The target is the ribonuclease P protein component from Idiomarina loihiensis.

Target sequence: MHKSISYGRELRLLTPSHFQTVFSNPPVKAVTAHVTMLATPNELGHPRIGVTVSKKRAKRAVDRNRIKRQIRETFRLRQHKIPAFDIVIIAKQGIVEQDNAALRDTLNYLWRKLAKRCEQYQSRS

Starting antibody Fv, numbered sequentially along each chain: VH: QVQLVQSGAEVKKPGSSVKVSCKASGYTFTKFLLSWVRQAPGQGLEWIGGINPKNGDTNYNAKFQGRVTITVDKSTTTAYMELSSLRSEDTAVYFCARLFLVGDGALIYVWGQGTTVTVSS VL: DIQMTQSPSSLSASVGDRVTITCKASQSINTYLAWYQQKPGKAPKFLIYAADLEASGVPDRFSGSGSGTDFTLTISSLQPEDFATYFCQQYYTYSLTFGQGTKLEIK

Predicted starting complex, target first:
């Protein structure tokens, strides 16, 4: 039996309440110049993500969709290495100027950094 | 800071029972799954079962089903493993362990110091 | 149950050596693999999860690799404190299983 690498509804933050739970005092963060990840433990037994790309950060819809796709695809491929946390990914100033290769490199770096910080948080609490 | 401190060594006769305790500290006891694992002399590690301290739900290795009971006391942040109908092949070091959830799986993250249980006539 | 087979069962090496220990699963376990170090009379110590993610506090000389069925733990420059028994563990199913261990001894 293979574990799936699909990105179904169970792996998504779907409601404002899901996002608010992460935003209110997240114990784990991972940050670069253009991307922030915020995370809090969940009781679901698997990771879940929510993606935010505002019009202030990416004016054109095509740019917002490109950035969202990169975030979701890098998560989908790495989901088995990510702790059971609810995670919000926030696009920051300058992200549109990152090409897909640079964005993927940044996101893969952050996924690894986030996982290690989640592990560290659990060793202290 | 996170600690799992287990009860002392036990010497038991065949047919009897043993109850090992595991006192947790340095973390919120109800937030993390807890497991029991044993290691017979000169042998590898064997998972016995686990418990969710929040609601008391248990899961057991089929090999031990019917002989093992895992419980928690939330007020003392202590887990217990009771193994009945002991035989000589139950001689082992018994570890409690706190789990870490990665992907949709659970791995053993923090180990107690171990409790030696010797079953002999 | 998923069988985990380690090789070698024991290994003699000198300080400064590069050491490789392998672990093979009887079926694909994706990257659901952990490594532990155990010294005599002590509980195992968590080293690596998700096949290649080092736990906090683990020295840089430890690294893991692999996916599917074949996994490797590497110690790039062996130190005196690294002489121990090493175990792999699959966590692909809730029925956890372990390799039999690899005893690493000073030459």
């Amino acid at each position: 039996m293979h574990k799936s690498i699909s990105y179904g509804r169970e792996l998504r933050l779907l409601t404002p309440s899901h996002f608010q739970t992460v935003f209110s005092n997240p114990p784990v963060k991972a940050v670069t110049a253009h991307v922030t990840m915020l995370a809090t433990p969940n009781e679901l037994g698997h990771p879940r993500i929510g993606v935010t790309v505002s019009k202030k950060r990416a004016k054109r819809a095509v740019d917002r969709n490109r950035i969202k796709r990169q975030i979701r695809e890098t998560f989908r491929l790495r989901q088995h290495k990510i702790p059971a946390f609810d995670i919000v990914i926030i696009a920051k100033q300058g992200i549109v100027e990152q090409d897909n290769a640079a964005l993927r490199d940044t996101l893969n770096y952050l996924w690894r950094k986030l996982a290690k910080r989640c592990e560290q948080y659990q060793s202290r609490s | 800071q996170v600690q799992l401190v287990q009860s002392g060594a036990e010497v038991k006769k065949p047919g009897s029972s043993v109850k090992v305790s595991c006192k947790a500290s340095g973390y919120t006891f109800t937030k993390f799954l807890l497991s029991w694992v044993r290691q017979a002399p000169g042998q590898g590690l064997e998972w016995i079962g686990g418990i969710n301290p929040k609601n008391g739900d248990t899961n057991y290795n089929a090999k031990f089903q019917g002989r093992v009971t895992i419980t928690v006391d939330k007020s003392t942040t202590t887990a217990y493993m009771e193994l009945s109908s002991l035989r000589s092949e139950d001689t082992a070091v018994y570890f409690c362990a706190r789990l870490f959830l990665v992907g949709d799986g659970a791995l053993i993250y923090v180990w107690g110091q171990g409790t030696t249980v010797t079953v002999s006539s | 149950d998923i069988q985990m087979t380690q090789s070698p069962s024991s290994l003699s090496a000198s300080v400064g050596d590069r050491v490789t220990i392998t672990c093979k699963a009887s079926q694909s376990i994706n990257t659901y693999l952990a490594w532990y170090q155990q010294k005599p009379g002590k509980a195992p110590k968590f080293l690596i999860y998700a096949a290649d993610l080092e736990a906090s506090g683990v020295p840089d000389r430890f690294s893991g690799s692999g996916s599917g069925t074949d996994f490797t733990l590497t110690i790039s420059s062996l130190q005196p404190e690294d002489f121990a028994t090493y175990f792999c563990q699959q966590y692909y199913t809730y029925s956890l299983t372990f390799g039999q261990g690899t005893k690493l001894e000073i030459k």

All structures and binding outcomes here are computed predictions, and none has been measured in an assay.

With the starting design as the parent, VL Y49V sharply lowers predicted affinity. This framework tyrosine hydrogen-bonds to the backbone of target A115 and rests against target E119, both on a helix. The mutant cannot be placed on the target with confidence. Valine has neither the reach nor the hydroxyl, which probably explains the loss, and the parent stays as it is.

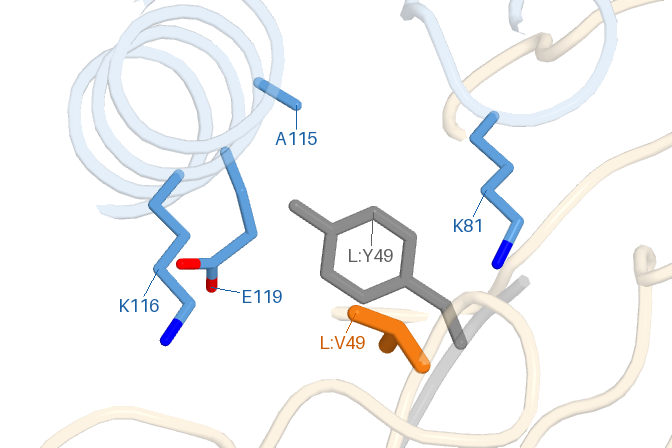
VL Y49V overlaid on the parent's pose near target K81, A115, K116 and E119, with the old side chain gray, the new one orange and target residues blue. In every panel, a dashed line is a polar contact in that particular model; the description keeps to bonds found in a majority of the models.

The predicted effect of VH D104T on affinity is beneficial. In CDR-H3, the aspartate lies against target K3 and forms a salt bridge with it, while threonine makes a hydrogen bond instead. VL Y92 also stops packing against target H2. These contacts do not obviously explain a gain, though a neutral side chain may cost less to pull out of water. This mutant becomes the parent.

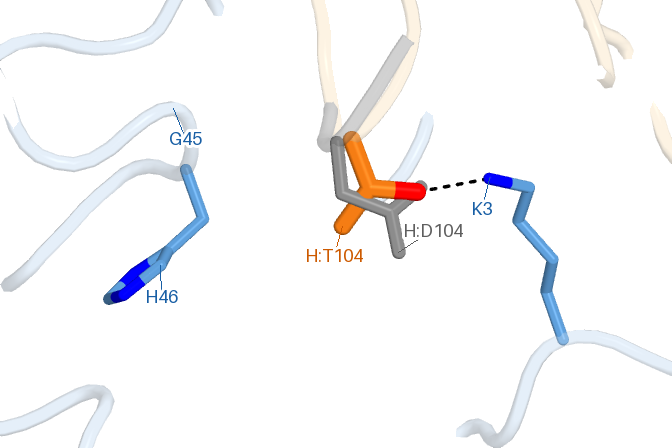
VH D104T with target K3, G45 and H46.

In CDR-L2, the VL E54Q change leaves expected affinity about the same. The glutamate forms a salt bridge with target K116, whereas glutamine only grazes that lysine. The charge pair seems to add little, as is common for salt bridges that compete with water. The parent keeps its glutamate.

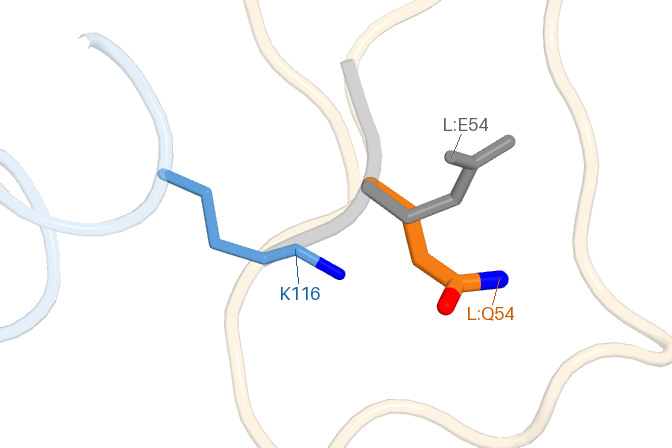
VL E54Q beside target K116.

Relative to the parent, VL Y32R greatly reduces modelled affinity. The CDR-L1 tyrosine sits against target K3 and H80 and hydrogen-bonds to the histidine. With arginine, no reliable binding arrangement emerges. Losing the ring is a likely cause, and a positive charge near the target's lysine may add to the trouble.

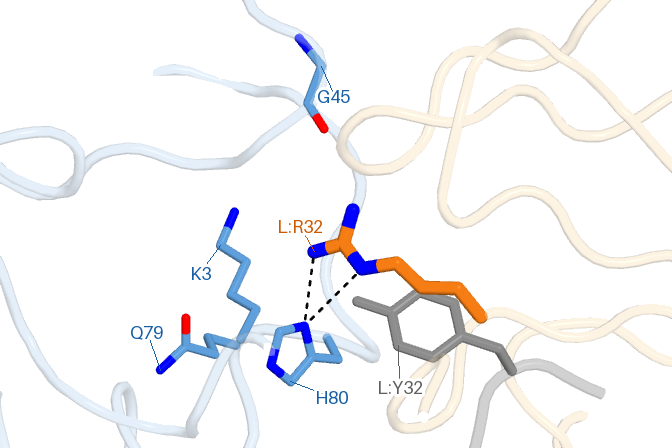
VL Y32R with target K3, G45, Q79 and H80.

For VL A50K, the computed effect on affinity is strongly detrimental. This CDR-L2 alanine tucks against target K81, and the mutant's position on the target is uncertain. A spot that suits a methyl group probably has little room for a lysine, especially one facing another positive charge.

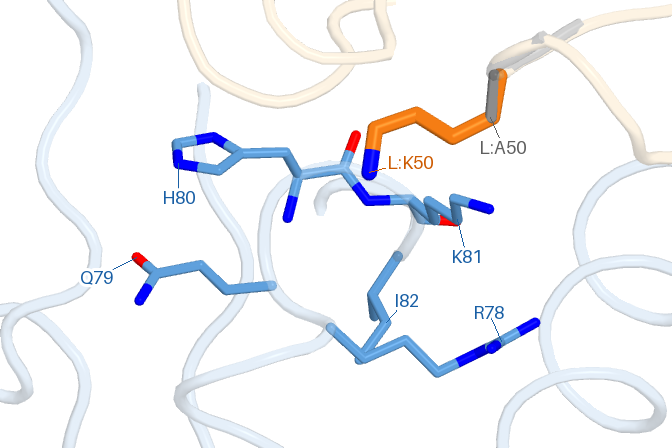
VL A50K overlaid on the parent's pose, with target R78 through I82.

The VL S56E change decreases the binder's predicted affinity. The CDR-L2 serine hydrogen-bonds to target E119 through both its backbone and its side chain, and leans on target Q120. Glutamate keeps the backbone bond and the packing, but trades the side-chain bond to target E119 for one to target Q120. That trade may not pay for putting a longer, acidic side chain beside the target's glutamate, and serine stays.

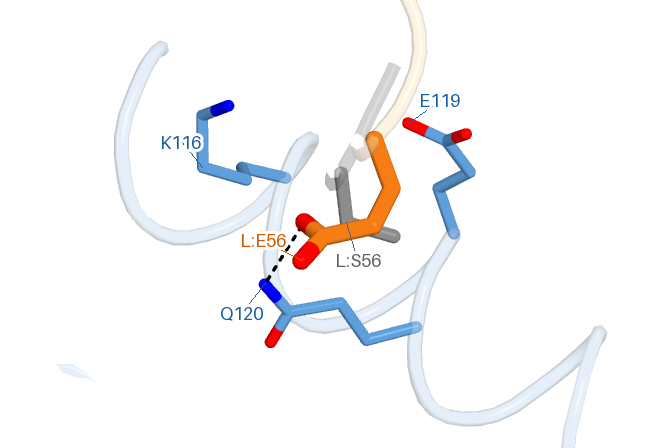
VL S56E with target K116, E119 and Q120.

Compared with the parent, VL N30R lowers expected affinity by a wide margin. The CDR-L1 asparagine rests on target H80, and the arginine mutant gives no trustworthy complex to inspect. Arginine may be too long here, or its charge may be unwelcome on a basic part of the target.

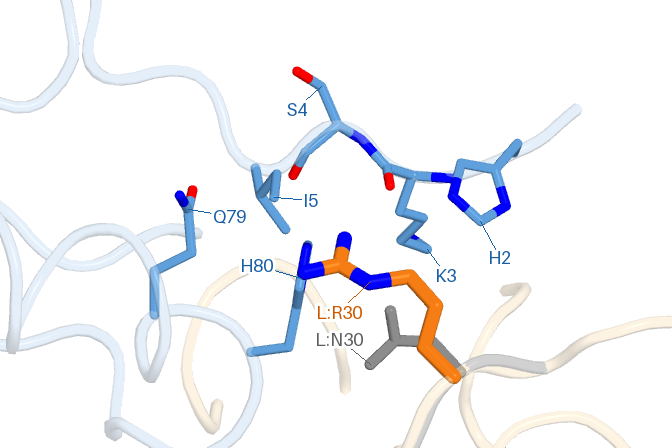
VL N30R overlaid on the parent's pose near target H2, K3, Q79 and H80.

The effect of VL Y32A on modelled affinity is severely detrimental. Alanine removes the ring that meets target K3 and H80, along with the hydrogen bond to the histidine, and the binder has no dependable placement. Since alanine adds neither bulk nor charge, this result and the arginine one together suggest that the tyrosine's own contacts matter.

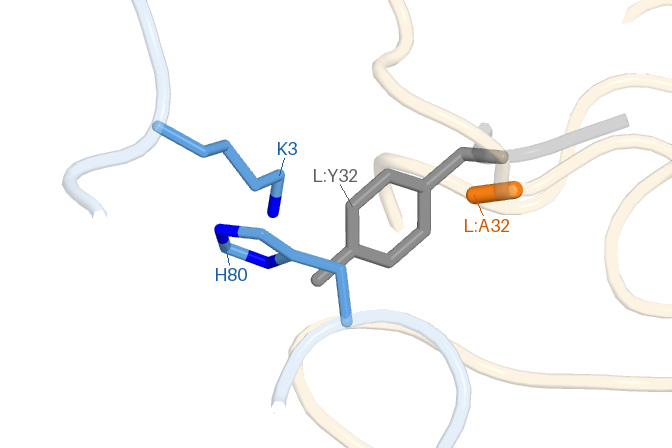
VL Y32A overlaid on the parent's pose, with target K3 and H80.

Within CDR-L2, the VL E54D change does not appreciably alter predicted affinity. Aspartate keeps the charge but is a carbon shorter, and the salt bridge to target K116 fades to a marginal contact. As with glutamine, the bridge appears dispensable. The change is not carried forward.

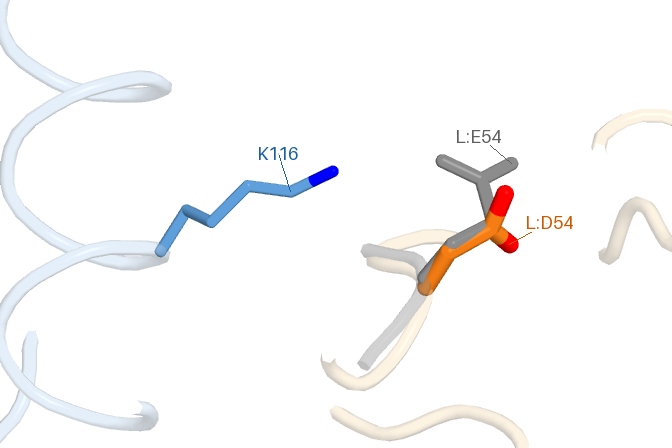
VL E54D beside target K116.

With the parent as the baseline, VH Y109K raises computed affinity. The CDR-H3 tyrosine hydrogen-bonds to the backbone and side chain of target E119, and lies along target E119, Q122 and S123. Lysine keeps the backbone bond and most of the packing, loses touch with target Q122, and gains a salt bridge to target E119 and a hydrogen bond to target S123. Framework residue VL F46 now meets target E119 as well.

An amine suits an acidic neighbor, but the gain could also come from removing a bulky ring and letting the target's helix settle differently. This mutant, which also carries VH D104T, is the new parent.

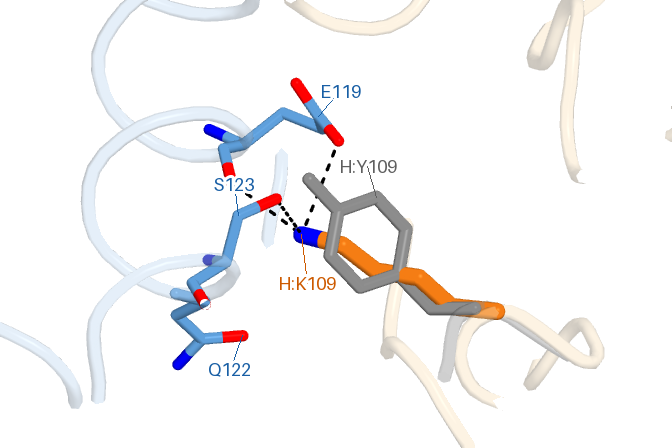
VH Y109K with target E119, Q122 and S123.

The expected effect of VL Y94S on affinity is favorable. Neither tyrosine nor serine at this CDR-L3 position keeps a steady contact with the target, so the contacts do not explain the result. An indirect effect on the loop is possible, since nearby VL Y92 holds the target's N-terminus. The change joins the parent.

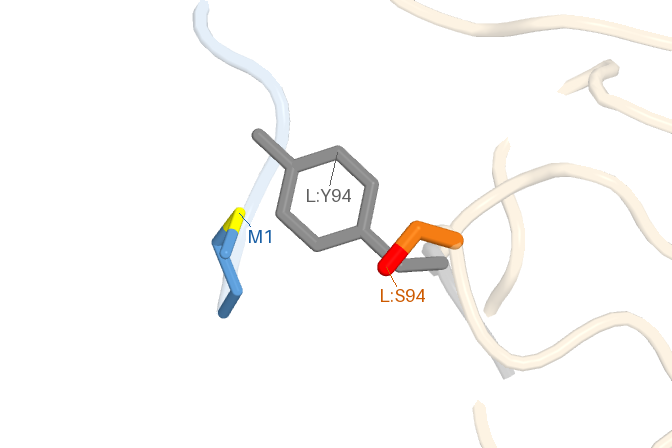
VL Y94S with target M1.

The VL S56R change greatly decreases the binder's modelled affinity. In this parent, the serine's backbone hydrogen-bonds to target E119 and the residue packs against target Q120. Arginine retains the packing but loses the bond. With glutamate also unfavorable, size looks like the shared problem: a small residue may let the loop sit close to the target's helix.

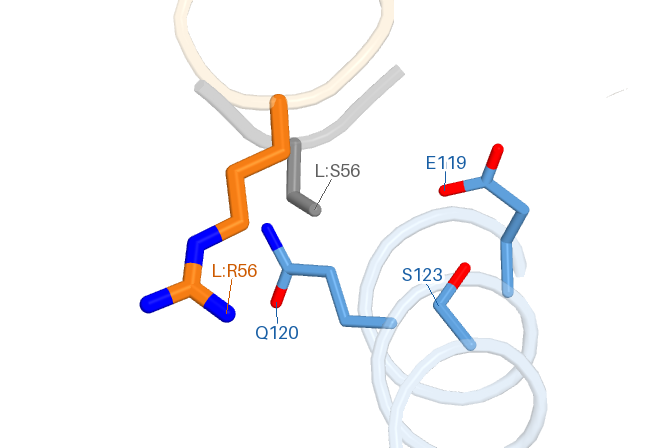
VL S56R with target E119, Q120 and S123.

Against the parent, VH K109N keeps predicted affinity near baseline. Asparagine gives up the lysine's salt bridge, hydrogen bonds and packing at target E119 and S123, and only brushes the serine. Elsewhere, VL D52 gains a salt bridge to target R112 and VL Y92 loses its packing against target H2.

The lysine's contacts therefore do not seem essential. Its advantage over tyrosine may come mostly from removing the ring, or the new bridge may compensate in this mutant. The parent keeps lysine.

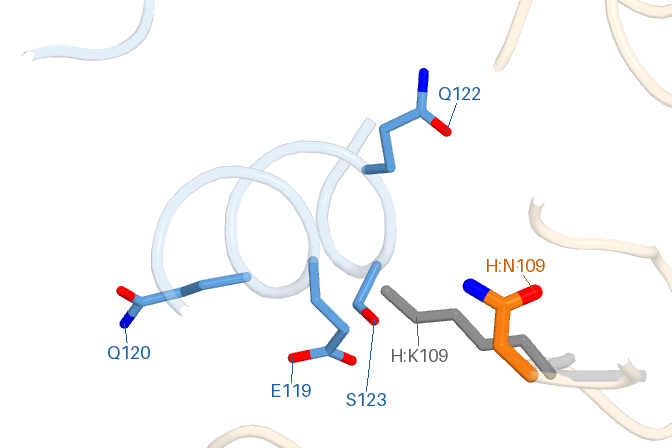
VH K109N with target E119, Q120, Q122 and S123.

For VL Y49R, the effect on computed affinity is heavily detrimental. The tyrosine bonds to the backbone of target A115 and lies against target E119, while the mutant has no convincing fit to the target. Arginine could in principle pair with that glutamate, yet like valine it fails to stand in. The site appears to need a flat ring with a well-placed hydroxyl.

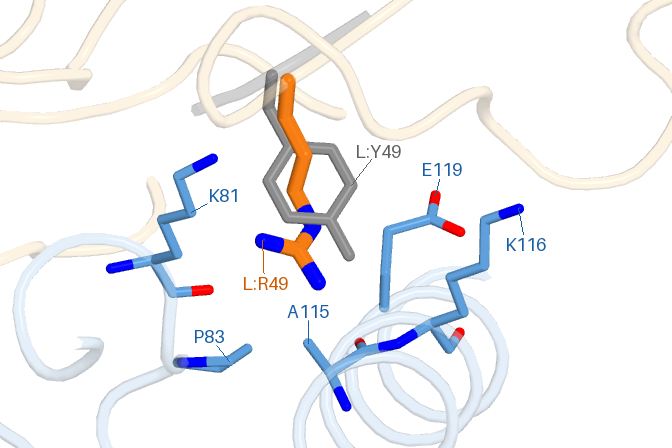
VL Y49R overlaid on the parent's pose near target K81, P83, A115, K116 and E119.

In CDR-L1, the VL N30S change makes little difference to expected affinity. Asparagine packs against target H80 and serine hardly reaches it, so that contact seems to be worth little. The earlier arginine result thus probably reflects added bulk or charge more than the loss of asparagine. The parent is unchanged.

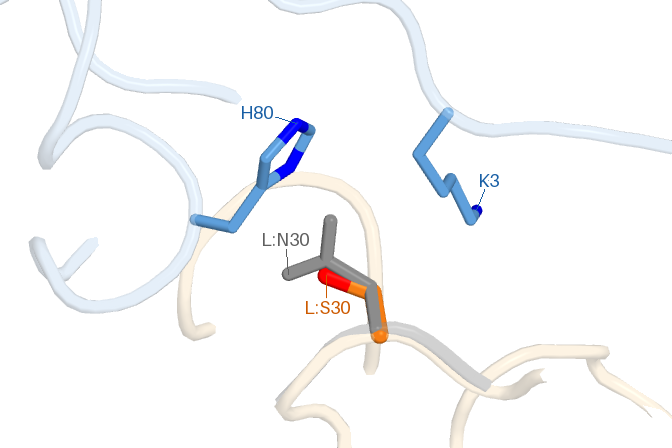
VL N30S with target K3 and H80.

Relative to the parent, VL Q27F holds modelled affinity at about the same level. This CDR-L1 glutamine has no lasting contact with the target, and phenylalanine just skims target M1. The position is probably too peripheral for a ring to bury much surface, and the change is not kept.

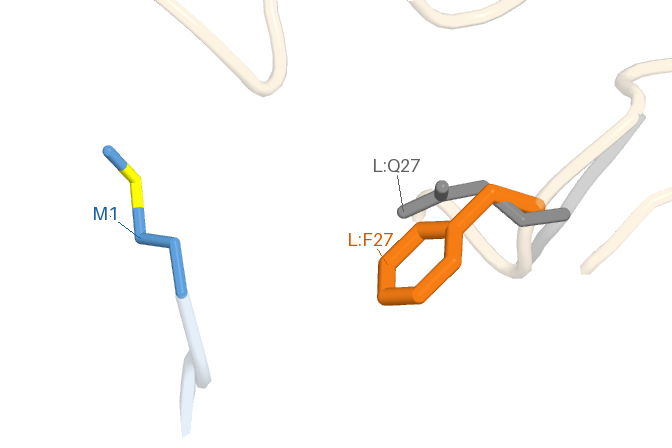
VL Q27F beside target M1.

The best design in the series combines VH D104T, VH Y109K and VL Y94S. Its predicted binding is far better than that of the start, and its interface is modelled with confidence.

Its sequence is: VH: QVQLVQSGAEVKKPGSSVKVSCKASGYTFTKFLLSWVRQAPGQGLEWIGGINPKNGDTNYNAKFQGRVTITVDKSTTTAYMELSSLRSEDTAVYFCARLFLVGTGALIKVWGQGTTVTVSS VL: DIQMTQSPSSLSASVGDRVTITCKASQSINTYLAWYQQKPGKAPKFLIYAADLEASGVPDRFSGSGSGTDFTLTISSLQPEDFATYFCQQYYTSSLTFGQGTKLEIK

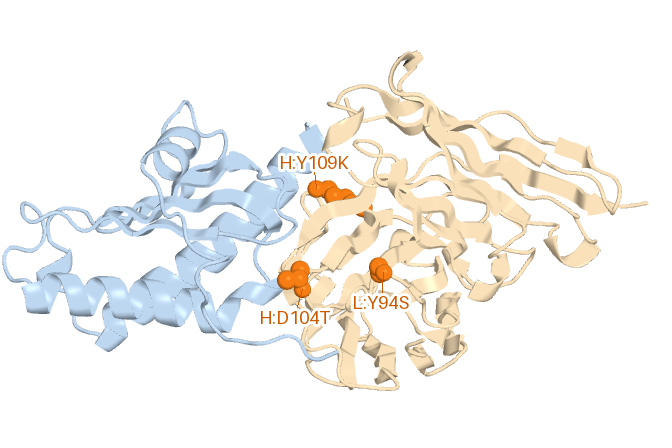
The whole final complex, with the target pale blue, the binder pale orange and the side chains that differ from the start as orange spheres.

For this target, the predictions most clearly favor keeping two tyrosines: VL Y32 against target K3 and H80, and VL Y49 against target A115 and E119. They also favor small side chains at close approaches, namely alanine at VL 50 by target K81, serine at VL 56 by target E119 and Q120, and asparagine or serine at VL 30 by target H80. Threonine is preferred to aspartate at VH 104, lysine or asparagine to tyrosine at VH 109, and serine to tyrosine at VL 94, the last for no evident reason.

The modelled interface also includes backbone hydrogen bonds from VH L101 and G103 to target A84 and I82, VH F100 against target P83, E119 and Q122, and VL Y92 across target M1 to K3. No mutant tests these, so their importance is inferred from the structure alone.

The predictions argue against long, charged side chains at the tyrosine and small-residue sites: arginine at VL 30, 32, 49 or 56, lysine at VL 50, and glutamate at VL 56. They also give little reason to chase salt bridges, since those at VL 54, VH 104 and VH 109 can each be given up without a clear cost in predicted affinity.